The target is an HMA domain-containing protein from Calidithermus.

Target sequence: MSALSRIKRIIVTLSGPNLKAAQLERLRAELEALPGVIGAFISAQTEMAHVVFDSERIKWAQIQKRLEEAGLEVKTLGLGGEHLDPLRAQGA

Starting minibinder sequence: SKKEKEVRKLIRNLVKKLNSLDSPEEKKKAIATYLKKIKKIAEGDEEAEKILIEFLRNFAEFDPEYAEVIKAFLSQ

Computed backbone of the complex, before any changes:
């Protein structure tokens, strides 16, 4: 099936106040509980979050808001907006 | 440690590189190149090695397109 084009993978760096491993694990589980989130990892070791989601069920902004509400500053690792959405890259 | 910071920096640079590439073949080459360098730097530093392993596990789980390259790297 071609449903993989809906599936977005975003990797961001995290900074801001210290969150302990247990707090990050609870946040990870909360993200995975959101409808549309397929998988999430948050790691203090890498200072990164990896999120896989169905872009037709949830928007990155909703996921980012949850991370920011937990006290994390989120920085996308990429070039302009084109890289945050692989479907937009086909417009070249 | 300094090794930990260097490994994190290289991982960030790899992710930025992957986001700038459109070709799966170029992405696979970048992964292999960066991981070889990162492994050499992390060698002998337990915390730096943990950072690399954690990244590889997360990346392979979230990006099946590259899982084979990563698994080959981990199995050496």
């Amino acid at each position: 099936m071609s449903a993989l084009s809906r599936i977005k993978r975003i990797i961001v760096t995290l900074s801001g106040p210290n969150l302990k491993a247990a707090q990050l694990e609870r946040l990870r589980a909360e993200l995975e509980a959101l409808p549309g989130v397929i998988g999430a990892f948050i790691s203090a070791q890498t200072e990164m979050a990896h999120v896989v989601f169905d872009s037709e069920r949830i928007k990155w902004a909703q996921i980012q808001k949850r991370l920011e509400e937990a006290g994390l500053e989120v920085k996308t690792l990429g070039l302009g907006g084109e890289h945050l959405d692989p479907l937009r890259a086909q417009g070249a | 440690s300094k090794k930990e910071k260097e490994v994190r920096k290289l991982i960030r640079n790899l992710v930025k590189k992957l986001n700038s590439l459109d070709s799966p073949e170029e992405k696979k080459k970048a992964i292999a190149t960066y991981l070889k360098k990162i492994k050499k730097i992390a060698e002998g530093d337990e915390e730096a090695e943990k950072i690399l392993i954690e990244f590889l596990r997360n990346f392979a789980e979230f990006d099946p397109e590259y899982a084979e390259v990563i698994k080959a790297f981990l199995s050496q």

All structures and outcomes here are computed predictions, and none has been measured experimentally.

The first candidate carries the binder replacement K50N, in helix 3, where lysine only grazes target Q45. The modelled interface improves, and K50N joins the running best. Asparagine grazes the same residue, so the contacts do not explain the gain.

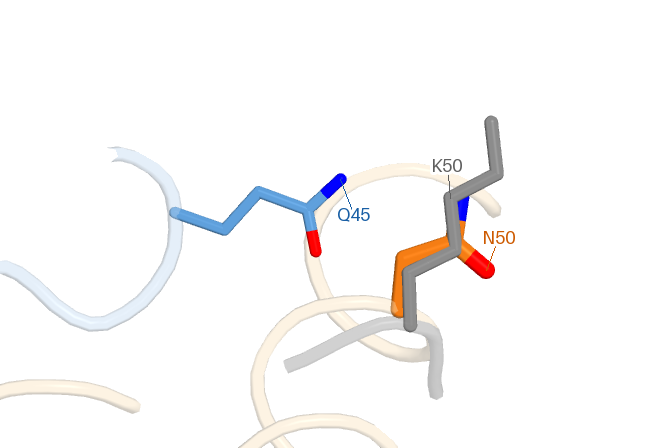
K50N beside target Q45, with the old side chain gray, the new one orange and the target blue. Dashes in these pictures mark polar contacts in a single prediction; the text follows the consensus of the predictions, so the two can differ.

V15L+N19D changes helix 1, where V15 rests on target L77 and N19 brushes target L77, G78 and L79. The candidate ranks far below the running best, with no reliable placement on the target. Extra bulk or the new negative charge could be responsible.

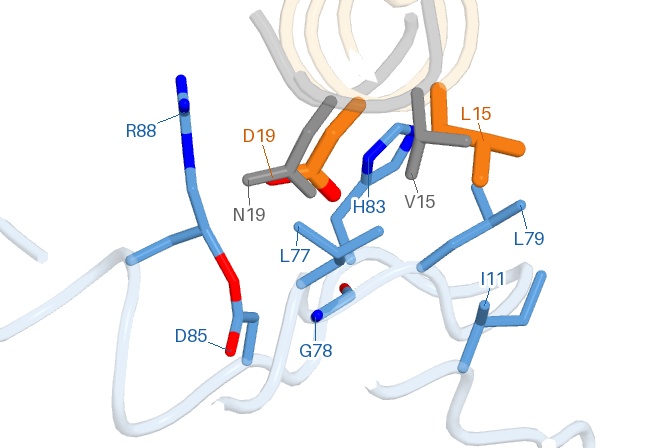
V15L+N19D near target I11, L77, G78 and L79.

R8K replaces a helix 1 arginine that hydrogen-bonds to the backbone of target Q45 and lies against target E47, forming a salt bridge. The modelled interface deteriorates sharply, and the pose becomes uncertain. Lysine keeps the charge, so arginine's reach and flat, hydrogen-bonding tip probably matter.

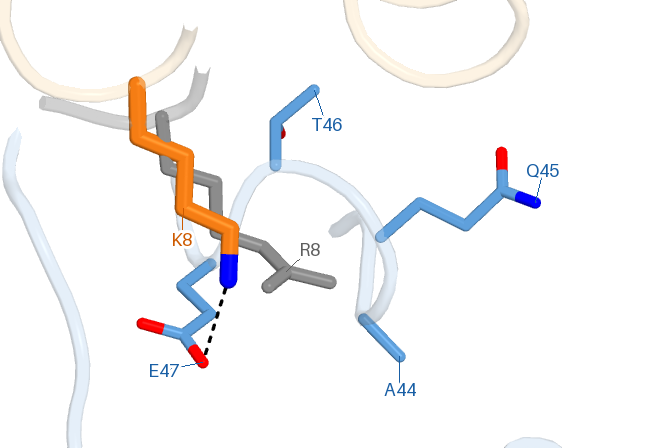
R8K beside target Q45 and E47.

R8Y+I51L changes that arginine along with I51, which sits in helix 3 against target T46. This pair ranks much lower, without a dependable pose. Tyrosine cannot form the salt bridge, a plausible cause, although leucine's different branching may contribute.

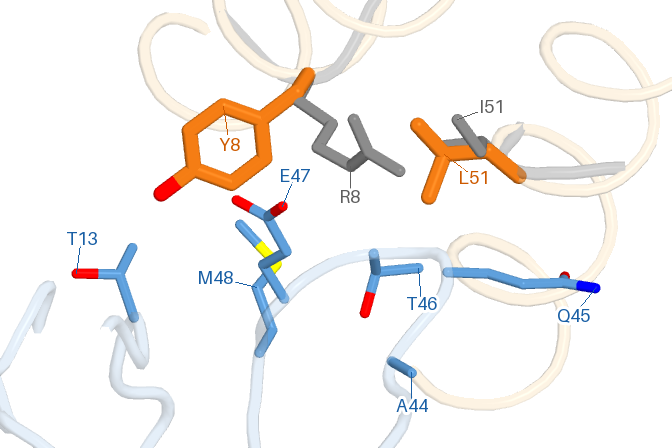
R8Y+I51L near target Q45, T46 and E47.

F55I+F62Y alters two helix 3 rings. F55 touches target M48 and H50, while F62 contacts target R9, I10, I11, H50 and V52 and makes a backbone hydrogen bond to that R9. The candidate falls far below the running best and has no trustworthy placement. Either losing one ring or adding a hydroxyl to the other could upset packing on the target's strands.

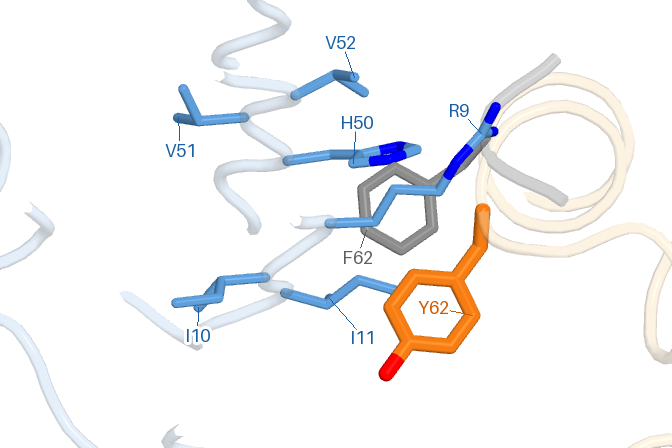
F62Y among target R9, I11, H50 and V52.

In R12K+F55Y, the helix 1 arginine lying across target T13 and L77 becomes lysine, and the ring on target M48 and H50 gains a hydroxyl. The modelled interface deteriorates greatly, leaving no clear pose. Burying a hydroxyl without a partner can be costly, but its effect cannot be separated from the lysine's.

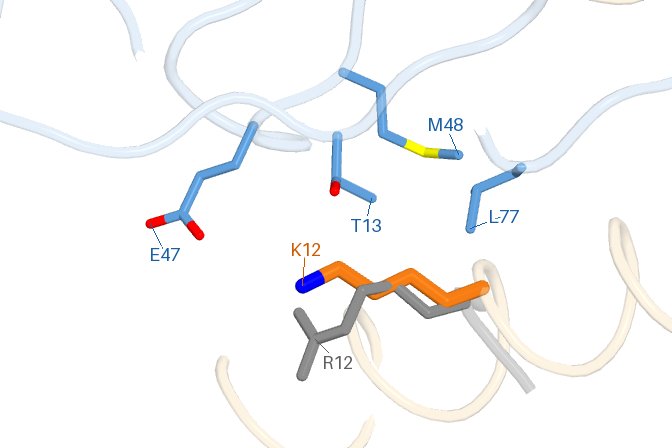
R12K near target T13 and L77.

E54M replaces a helix 3 glutamate that touches target F41, S43 and T46 and hydrogen-bonds to the serine. It ranks far lower, and the binder's position is unresolved. Methionine is similar in length but a poor hydrogen-bond acceptor, which suggests that the polar link matters.

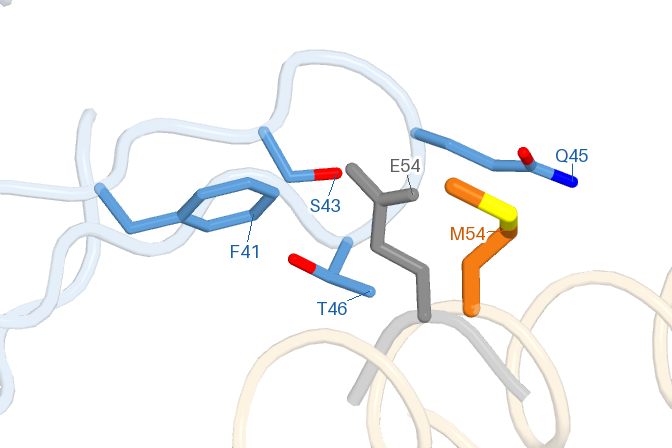
E54M beside target F41, S43 and T46.

R8N puts a short amide in place of the arginine that reaches target Q45 and E47. A large deterioration follows, with no convincing pose. Asparagine can donate hydrogen bonds, but it lacks the charge and probably the reach.

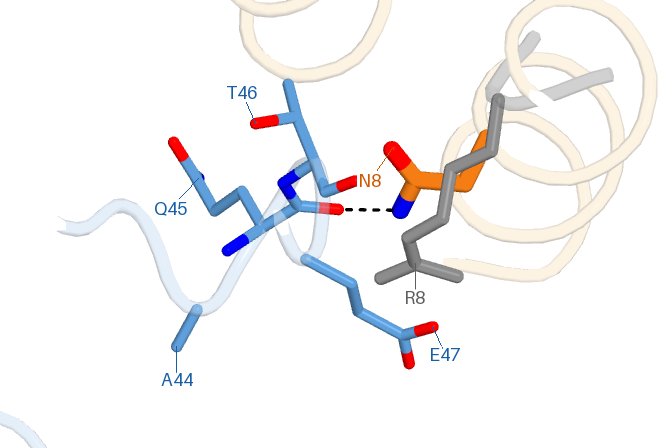
R8N beside target Q45 and E47.

R8L+N58L places leucine at that same arginine and at N58, which meets target F41 and H50 from helix 3. The candidate ranks much lower and cannot be placed reliably. Losing arginine's polar contacts could suffice, so little is learned about position 58.

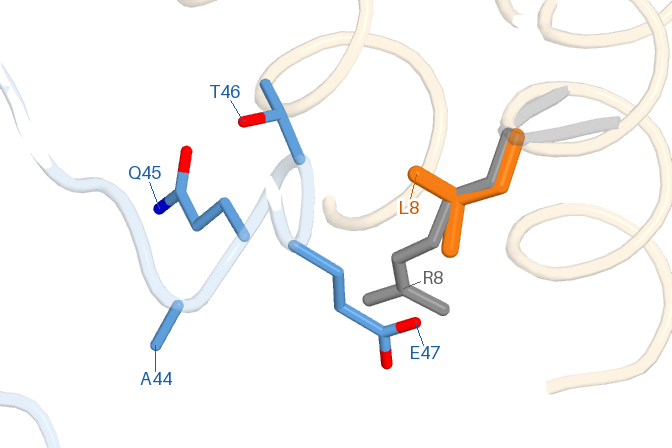
R8L near target Q45 and E47.

V15E+I51V changes the valine on target L77 and the isoleucine on target T46. The modelled interface deteriorates severely, and no firm pose emerges. A carboxylate against leucine is a likely liability, and shortening I51 may also loosen packing.

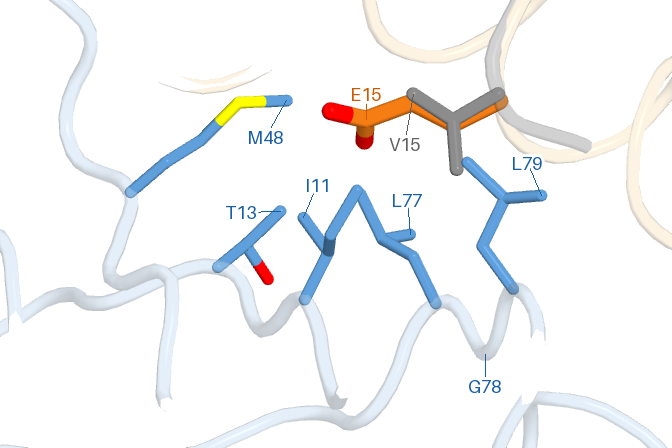
V15E near target I11 and L77.

D63Y replaces a binder loop aspartate that has no lasting contact with the target. It ranks higher and joins K50N in the running best. The tyrosine lies against target R9, I11 and L79 and hydrogen-bonds to the backbone of that leucine, while binder E65 gains a salt bridge with target R9. The ring probably helps by extending the interface into the loop.

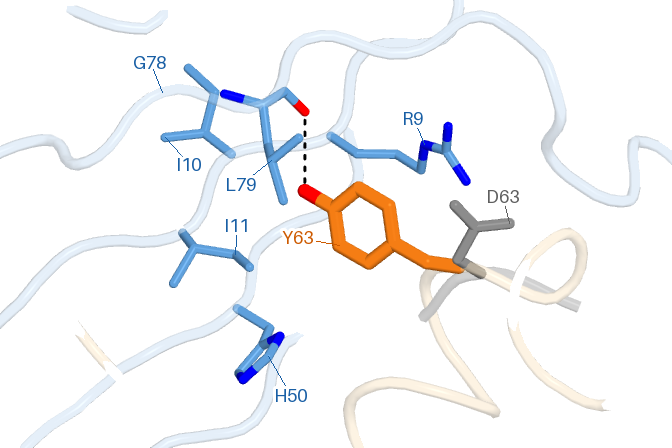
D63Y among target R9, I11 and L79.

N58H+F62T revisits helix 3. In the running best, N58 touches target F41, and F62 covers target G39, A40, F41, H50 and V52, with a backbone hydrogen bond to target R9. The modelled interface improves, and both replacements are kept. Histidine contacts target F41 and H50. Threonine retains the backbone bond, touches target R9, H50 and V52, and adds a hydrogen bond to that H50.

Nearby, binder Y63 gains a hydrogen bond to the backbone of target R9, binder E61 meets target F41, and binder E54 shifts its packing from target F41 to S43. The binder's E65 salt bridge is lost. A small polar partner may suit target H50 better than a large ring does, but neither replacement can be credited alone.

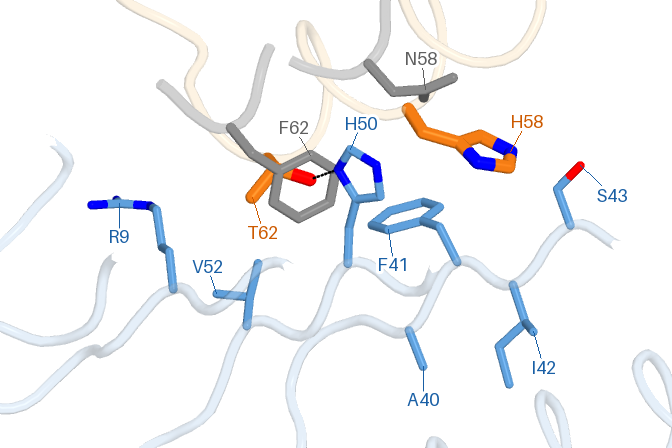
N58H+F62T beside target R9, F41, H50 and V52.

R12E+H58K reverses the charge lying on target T13 and L77 and replaces the histidine on target F41 and H50. It ranks far lower, with the pose in doubt. Lysine may fit those rings poorly, or glutamate may be unwelcome near target E47.

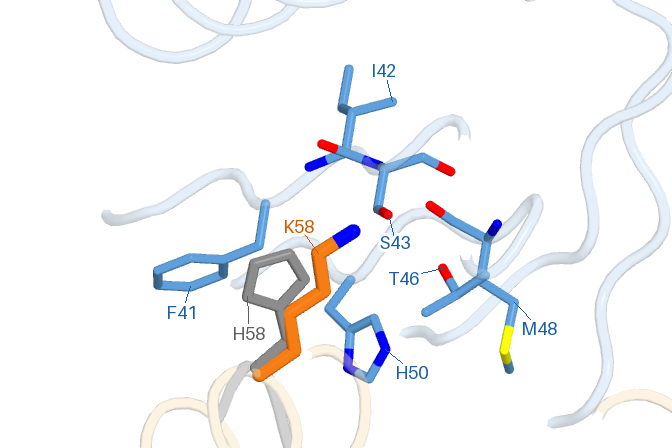
H58K near target F41 and H50.

V15Y+D22W enlarges the valine on target I11 and L77, along with a loop aspartate that makes no regular contact. The modelled interface deteriorates, and the pair is dropped. Tyrosine reaches target I11, M48 and L77 and hydrogen-bonds to target H50, while tryptophan only skims target L87. However, binder F55 loses target M48 and H50, and binder N19 loses target L79. The tyrosine appears to win its contacts by displacing useful ones.

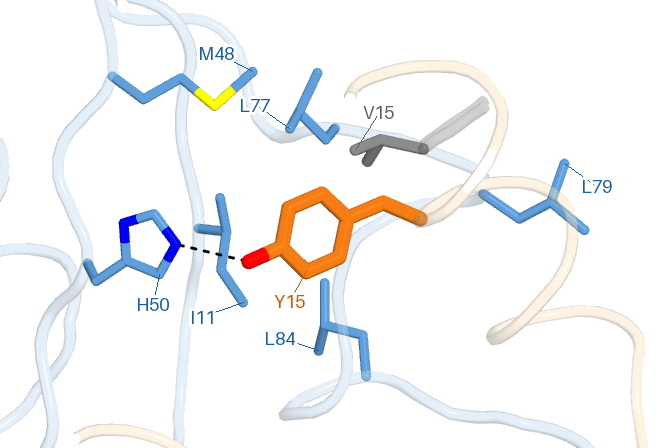
V15Y among target I11, M48, H50 and L77.

P24L+E61A changes a helix 2 proline with no stable target contact and a helix 3 glutamate that touches target F41. The candidate ranks higher and becomes the running best. Leucine also stays out of steady contact, and alanine still meets target F41, so the contacts leave the gain unexplained. Both new residues favor helices, which might help.

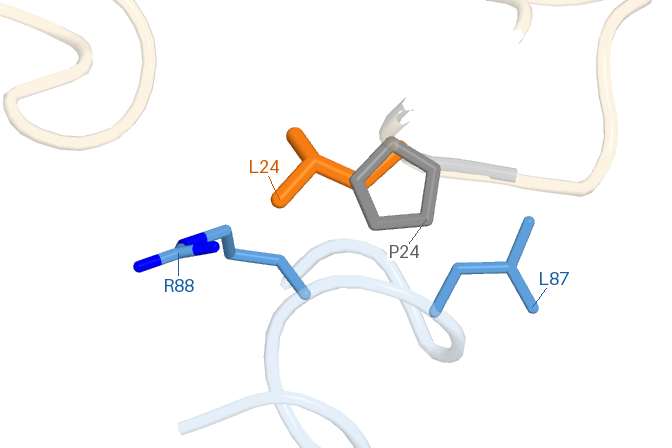
P24L with target L87 and R88.

D22S+S75A alters a loop residue and a helix 4 residue, neither in sustained contact with the target. The ranking is essentially unchanged, and the running best stays. Neither new side chain engages the target, which probably explains the tie.

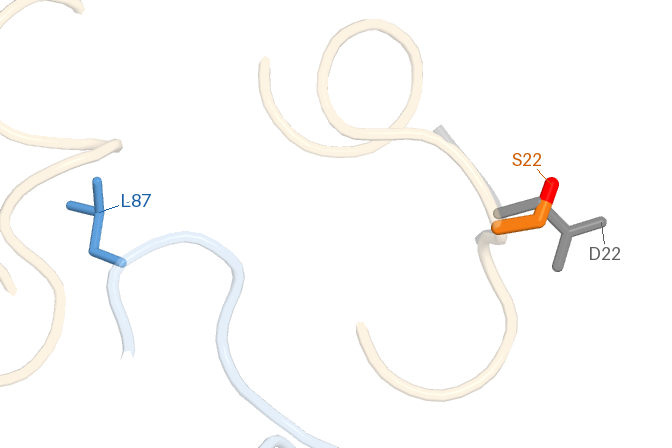
D22S with target L87.

E54Q+Y63K replaces the glutamate that touches target T46 and hydrogen-bonds to target S43, plus the tyrosine that lies on target R9 and I11 and bonds to that arginine's backbone. The modelled interface deteriorates steeply, with no credible pose. Lysine removes the ring and brings positive charge near target R9, while glutamine may accept the serine's hydrogen bond less well. Either could account for the drop.

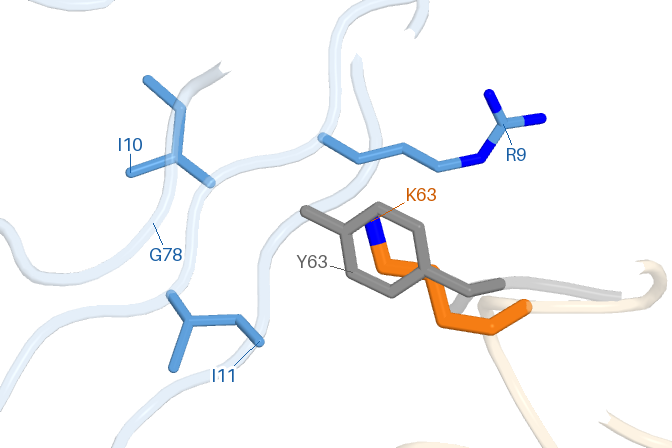
Y63K near target R9 and I11.

R12V+N13E changes the arginine on target T13 and L77 and its helix 1 neighbor, which has no persistent contact. The candidate ranks about level with the running best and is not carried forward. Valine keeps only target L77, and glutamate stays unengaged. Binder V15 gains target L79, binder N19 bonds to the backbone of target G78, and binder T62 trades packing on target R9 for F41. These shifts may offset the lost contact, and arginine seems dispensable here.

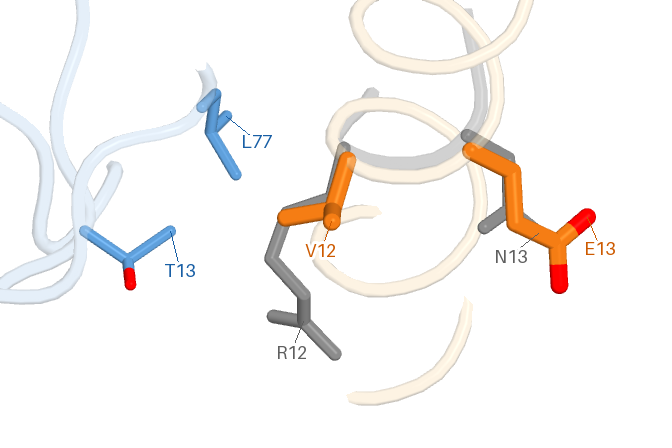
R12V+N13E near target T13 and L77.

The best design overall combines K50N+D63Y+N58H+F62T+P24L+E61A. It ranks far above the start, and its interface is predicted with confidence.

Final sequence: SKKEKEVRKLIRNLVKKLNSLDSLEEKKKAIATYLKKIKKIAEGDEEAENILIEFLRHFAATYPEYAEVIKAFLSQ

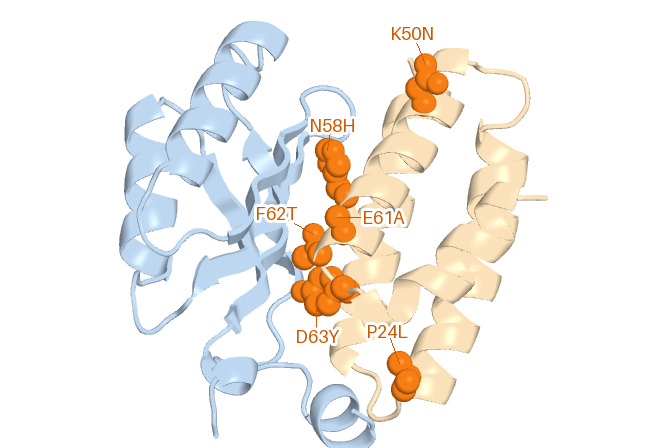
The final complex, with the target pale blue, the binder pale orange and the side chains that differ from the start as orange spheres.

The predictions favor a binder that lays helices 1 and 3 across the target's strands, with polar anchors beside hydrophobic packing. The clearest preferences are arginine at binder position 8, for target Q45 and E47, and glutamate at 54, for target S43. Tyrosine at 63 usefully extends the interface over target R9 and I11.

Binder I11, V15, F55 and F59 cover the patch formed by target I11, M48, H50 and L77, and binder I51 rests on target Q45 and T46. A compact hydrophobic residue at 15 and phenylalanine at 55 look preferable, though both are tested only in pairs, and binder positions 11 and 59 are untested. Binder H58 and T62 are favored together around target F41 and H50, while positions 12 and 61 can accept smaller side chains.

The predictions argue against replacing binder R8, even with lysine, and against giving up the hydrogen bond at 54. More tentatively, they disfavor bulk or charge at 15 and lysine at 58 or 63.